# Designing a minibinder against a phosphohistidine phosphatase

A tryptophan marked the site on this target, a phosphohistidine phosphatase from Candidatus Pelagibacterales. It sat beside an arginine-rich pocket, and the binding surface continued to an exposed, lysine-rich strand. Every structure below was computed, and every gain, loss or tie was an estimate rather than a measurement.

Target sequence: MRHSKSSWNDHNINDFERPLSNRGKKDIKLIIAFLKKKKITFDLAYISSSKRTKQTFKILKNNISCKKIIYSKKFYLCSESFILNTIKNIKKKYKNILIVNHEPCCKNLVLKLIRKNKLSFIKKKFSTSAIAKLVFSIENWENLKNYSGNLTLFKTPKDFR

Starting minibinder, 79 residues: EEIEEEDDDPEFAQMMAVHSILQHMSRRERRRLARRLRRSPGANSPAVQRAIRLVLSYLYDDDDDDYAAYYNAADLYDQ

Changes always refer to the binder, and the residues they contacted belong to the target. Each design was built on the best one so far, called the reference, and compared with it.

## The helical faces

The first design combined F12V and Y70W. In helix 1, F12 had rested against the target's F16, K73 and Y76. In helix 4, Y70 had lain against E103, K125 and F126, hydrogen bonding to E103 and the F126 backbone. The design was expected to be a weaker binder. Its placement was uncertain, but valine offers less surface than phenylalanine and tryptophan lacks tyrosine's hydroxyl, so either change could have hurt.

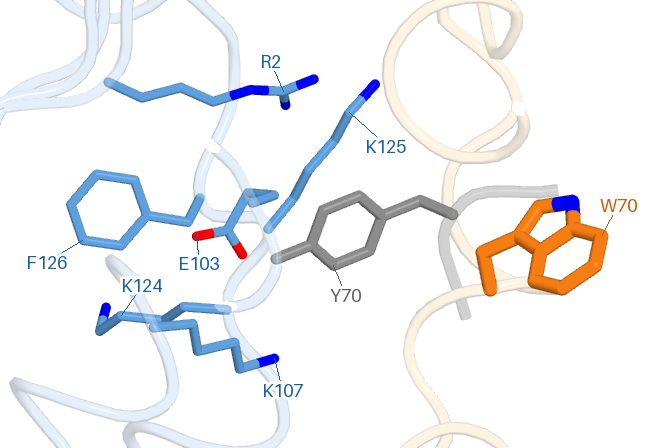
Y70W near the target's E103, K125 and F126, with the old side chain gray, the new one orange and target residues blue. Only one of the repeated predictions is pictured each time, with dashes for its possible hydrogen bonds; the text goes by what most predictions agree on, which may be fewer bonds.

Next came E2L, R50P and Y70H. E2 had paired with the backbone of the target's K67 and I69 and formed a salt bridge with K68. R50 had hydrogen bonded to the backbone of K73 and Y76, while Y70 sat as before. These changes were predicted to destabilize the complex. No reliable pose emerged, though proline cannot supply arginine's hydrogen bonds and may have distorted helix 3.

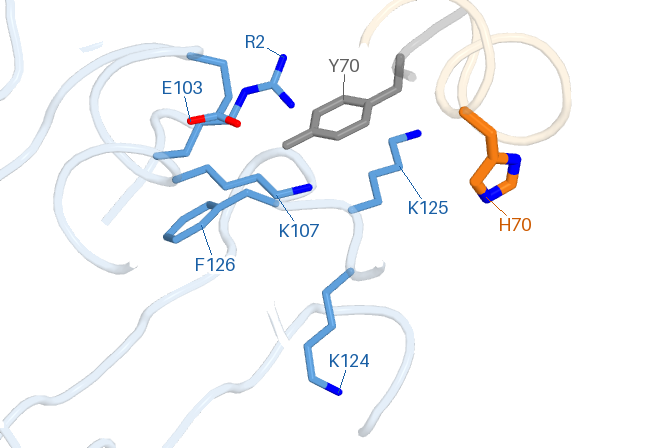
Y70H, laid onto the earlier pose, near the target's E103, K125 and F126.

L54F, D66T and Y77F altered a leucine lying against the target's D15 and L77, an aspartate grazing K125 and a tyrosine resting on P104. By the model, this design was less likely to bind. Its contacts could not be established, although phenylalanine may have been too bulky for the leucine's place.

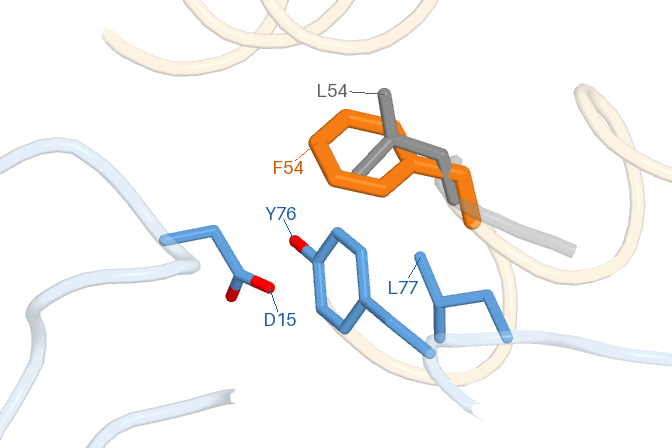
L54F beside the target's D15, Y76 and L77.

## The loop at the basic pocket

Another design carried E2Q, L54Q and D61P. Besides the E2 and L54 contacts already described, this involved D61, which had formed salt bridges with the target's R2, R18 and R52, and met W8 through packing and a backbone hydrogen bond. The changes were expected to reduce affinity sharply. The model found no dependable arrangement. Proline has no backbone NH and may have disrupted the loop, while glutamine made position 54 polar.

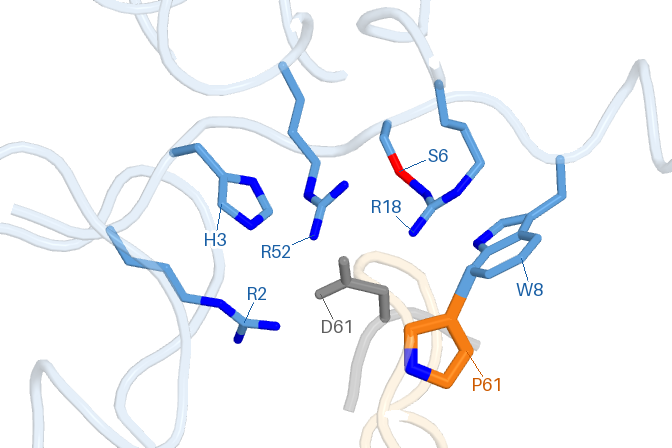
D61P among the target's R2, W8, R18 and R52.

E1I, R53A and D61Q followed. E1 had bridged to the target's K61 and touched I69, and R53 had bonded to the L77 backbone and lain across L77, C78, S79 and P104. D61, among its arginines, had also been close to the like-charged D15. This design was expected to be a stronger binder and became the reference. I1 still touched I69, A53 retained L77, and Q61 kept both interactions with W8, while the binder's Y58 gained a bond to the D15 backbone. Relief of repulsion from D15 may have offset the lost salt bridges, but no single change could be credited.

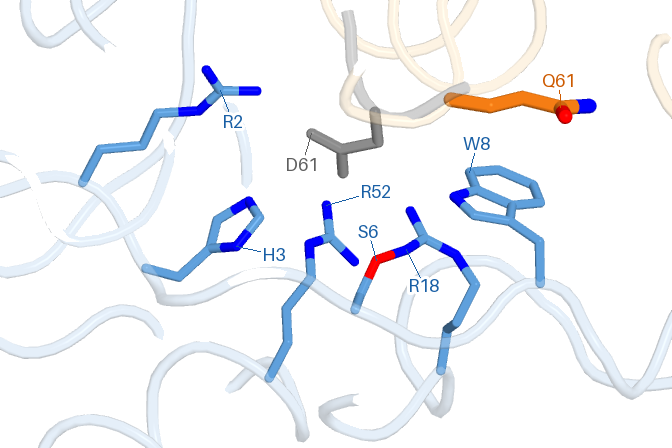
D61Q among the target's R2, W8, R18 and R52.

## The edge strand and helix 1

In the new reference, E4 paired with the backbone of the target's I69 and Y71 and bridged to K68, D9 lay against K73 and K74, and A53 touched L77. Replacing them through E4L, D9E and A53Y was predicted to destabilize the complex greatly. The binder could not be placed with confidence. Losing an acid beside a lysine, or crowding L77 with a ring, were plausible causes.

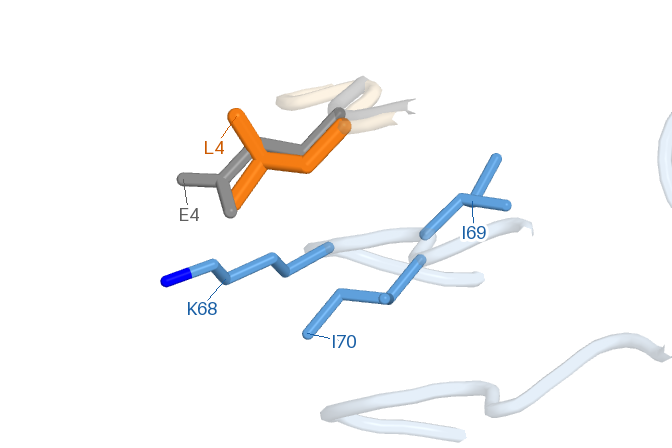
E4L beside the target's K68, I69 and I70.

E4D, F12N and H19Y shortened the same glutamate and altered helix 1, where F12 had touched the target's F16 and K73, and H19 had touched N14 and bonded to the D15 backbone. A much weaker binder was expected. There was no trustworthy pose to inspect, but asparagine would probably have covered F16 poorly.

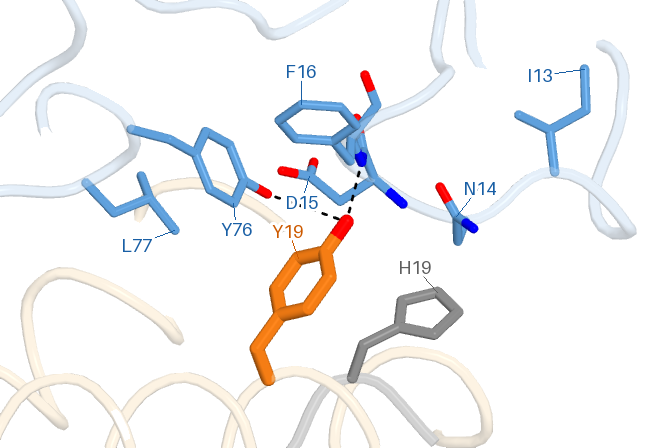
H19Y near the target's N14, D15 and F16.

E4D was then paired with H19D, starting from those same contacts. The pair was expected to enhance affinity, and this design became the reference. D19 kept the histidine's contacts, whereas D4 now bridged to the target's K54 and lay on Y71. The strand appeared to slide, with the binder's I1 taking over backbone pairing to K67 and I69 and its E2 reaching K61. Since E4D was tolerated here, F12N or H19Y had probably caused the preceding loss.

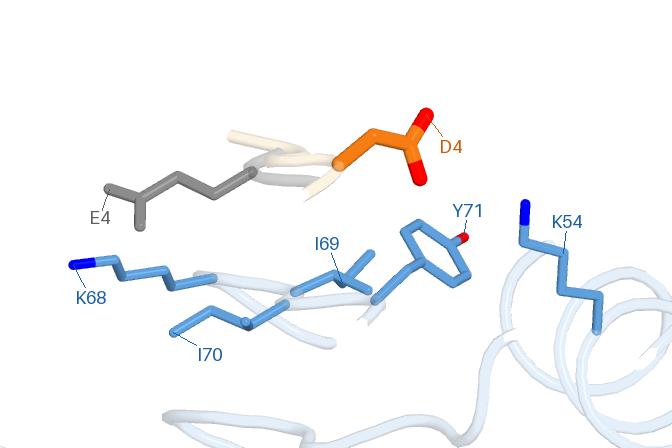
E4D near the target's K54, K68 and Y71.

D19H and Q61D restored two starting residues, replacing the aspartate at the target's N14 and D15 and the glutamine on W8. The model rated the result less likely to bind. H19 touched only N14, D61 held no steady contact, and the binder's D62 lost its salt bridge to R2. Adjacent acids may have competed for the pocket, although the two reversions were not separated.

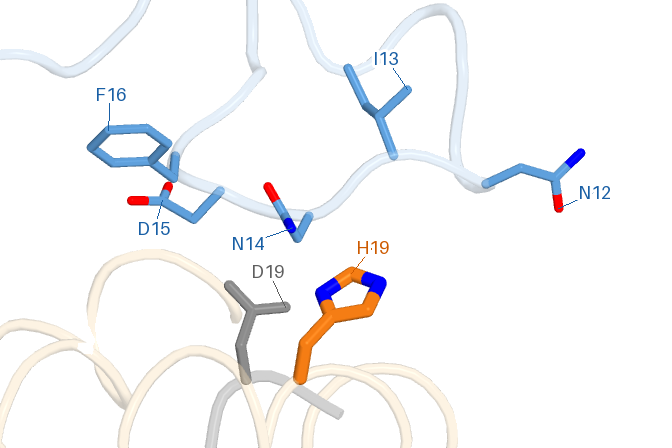
D19H near the target's N14, D15 and F16.

## Helix 3 and the acidic loop

Q23F, L54F and Y58E came together. Q23 had only brushed the target's H11, I13 and N14, L54 had packed against D15 and L77, and Y58 had lain on W8 and D15, bonding to the latter's backbone. A large reduction in affinity was expected. The pose was unresolved, but Y58E probably removed aromatic packing while bringing negative charge toward D15.

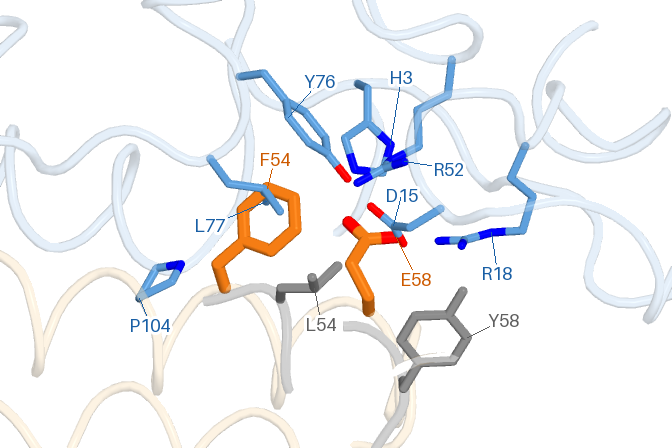
Y58E and L54F, laid onto the earlier pose, near the target's D15, R18 and L77.

With D7H, M15W and D65E, the outgoing residues had respectively skimmed the target's K74, packed against L77 and bridged to K125. The design was far less likely to bind, by the model. H7 hardly reached K73, W15 found no lasting partner, and E65 traded the salt bridge for a backbone bond to K125. The binder's F12 also left Y76, and its R50 left K73 and C78, suggesting that the large tryptophan may have unsettled this patch.

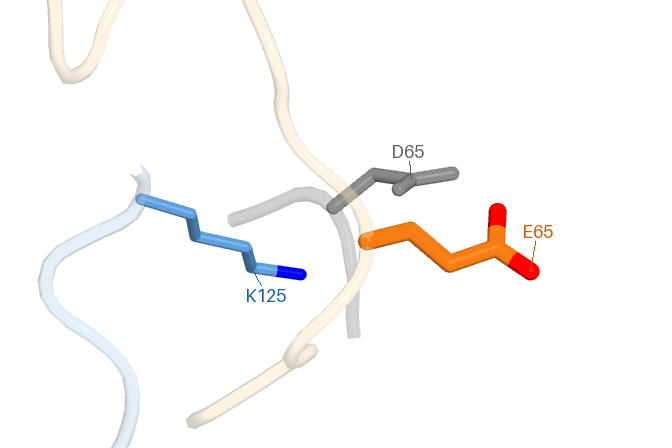
D65E beside the target's K125.

R50A, S57G and Y67H each removed hydrogen-bonding groups. R50 had bonded to the backbone of the target's K73 and Y76, S57 to D15 and R18, and Y67 to the E103 backbone while lying on E103 and P104. The complex was predicted to be destabilized. The binder shifted, and all three new residues made only glancing contact. New bonds from its Q23 to I13 and its D64 to T128 apparently did not compensate.

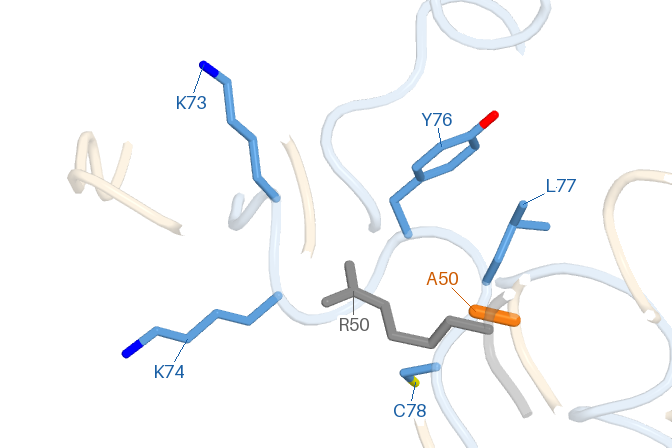
R50A near the target's K73, Y76, L77 and C78.

## The strand and helix 4

E5Q, D66R and Y67W replaced that same tyrosine and two acids. E5 had paired with the target's Y71, packed on I70 and S72, hydrogen bonded to S72 and bridged to K74, while D66 had bridged to R2. Predicted affinity was essentially unchanged, and the reference stayed. Q5 kept the pairing and packing, W67 still covered E103 and P104, and R66 had no steady partner. The two lost salt bridges therefore seemed dispensable in this combination.

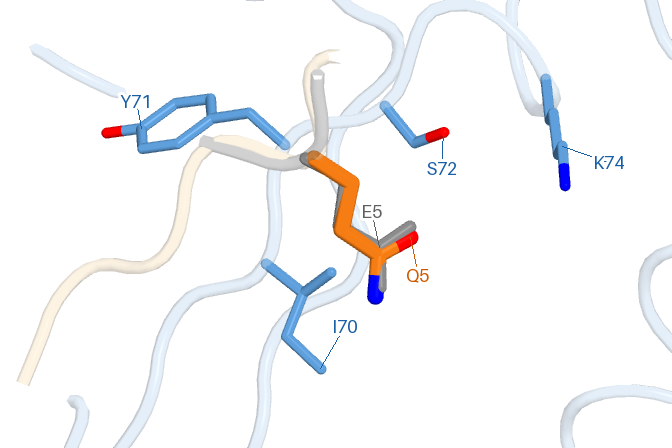
E5Q beside the target's I70, Y71, S72 and K74.

I1E, Y58M and Y67P altered the residues that had paired with the target's K67 and I69, covered W8 and D15, and rested on E103 and P104. This design was expected to bind more weakly. E1 preserved the pairing and added contact with K68, but M58 scarcely reached W8 or D15, and P67 had no stable contact. The binder's Y71 also lost its bonds to E103 and P104. Losing the ring at 58 was one plausible cause.

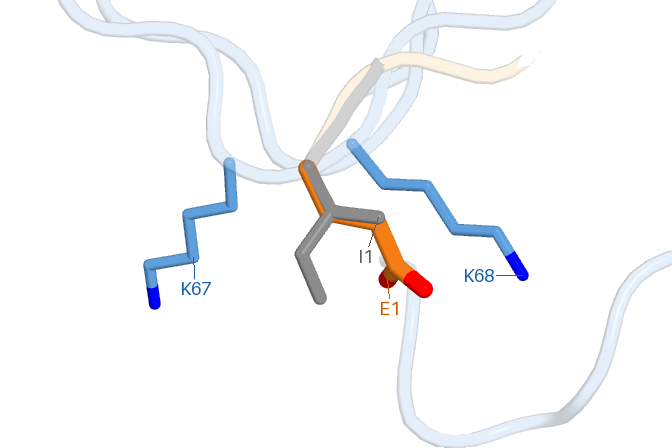
I1E beside the target's K67 and K68.

E2R, D62L and Y67F followed. E2 had bridged to the target's K61, and Y67 sat as before. D62 had bridged to R2, hydrogen bonded to K5 and S6, and touched T128. The changes were predicted to destabilize the complex severely. No convincing pose was found, but arginine would have faced a lysine, and leucine could not have reproduced aspartate's polar network.

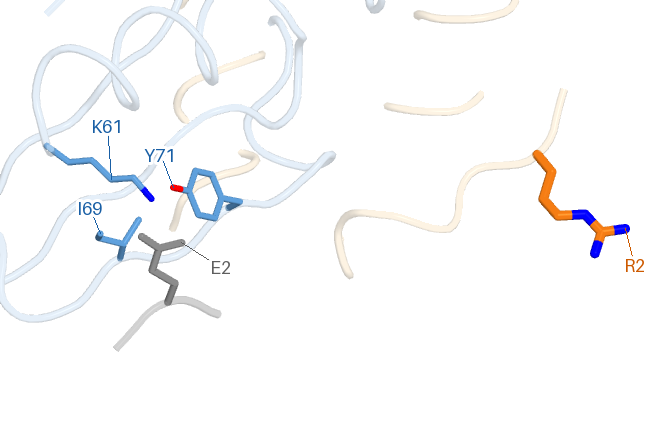
E2R, laid onto the earlier pose, near the target's K61, I69 and Y71.

I3E, M15I and Y67P were then combined. I3 had paired with the backbone of the target's I69 and Y71, M15 had touched L77, and Y67 had covered E103 and P104. The set was expected to enhance affinity and became the reference. E3 bridged to K61, packed on I69 and Y71, and hydrogen bonded to Y71, as the strand returned to its starting register. I15 lay on Y76, while P67 again lacked a steady partner. The acid may have suited this basic edge, though its effect was not isolated. Y67P, present in both a loss and a gain, did not decide the outcome alone.

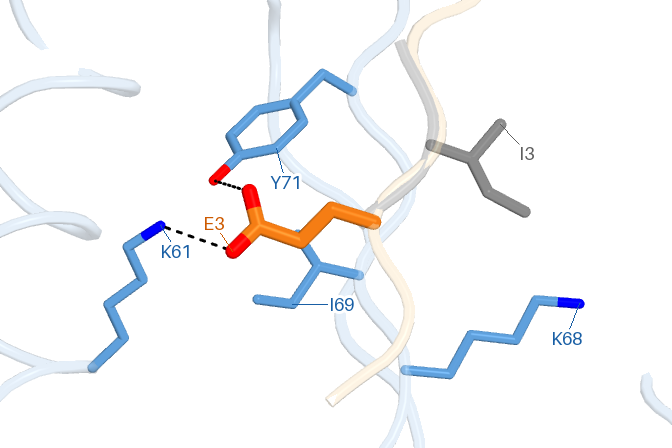
I3E near the target's K61, I69 and Y71.

## The whole interface

That last design was the overall best and was expected to be a much stronger binder than the start. Its interface was modelled with confidence, and it carried E1I, I3E, E4D, M15I, H19D, R53A, D61Q and Y67P.

Final sequence: IEEDEEDDDPEFAQIMAVDSILQHMSRRERRRLARRLRRSPGANSPAVQRAIALVLSYLYQDDDDDPAAYYNAADLYDQ

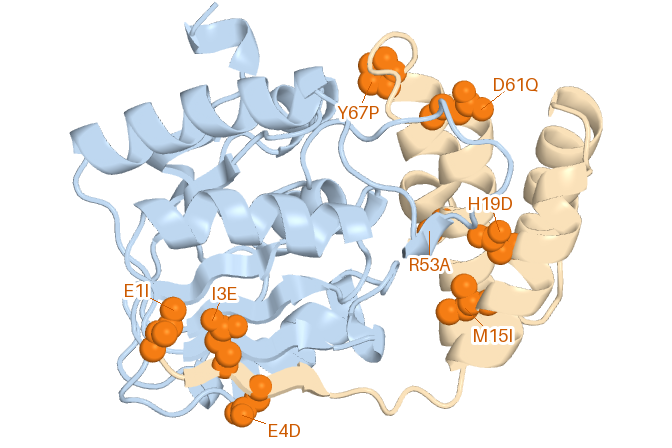
The final complex, with the target pale blue, the binder pale orange and side chains that differ from the start as orange spheres.

Because changes came in groups, preferences at single positions remained inferences. The predictions favored an acidic strand at binder positions 2 to 6, paired with the target's K67 to K73 and presenting carboxylates to K54, K61, K68 and K74. At the pocket, they favored neutral Q61 and aromatic Y58 against the target's W8, with the binder's D62 and D64 engaging the arginines and its S57 bonding to D15 and R18.

Around the target's F16, Y76 and L77, the preferred binder residues were aromatic F12, moderately sized nonpolar residues at 15 and 54, small A53 and hydrogen-bonding R50. The binder's D19 met N14 and D15, and its Y70 and Y71 covered E103, while position 67 was permissive. The predictions argued against extra bulk at binder positions 15, 53 and 54, loss of the ring at 12 or 58, proline at 50 or 61, positive charge at 2, and a hydrophobic residue in place of D62.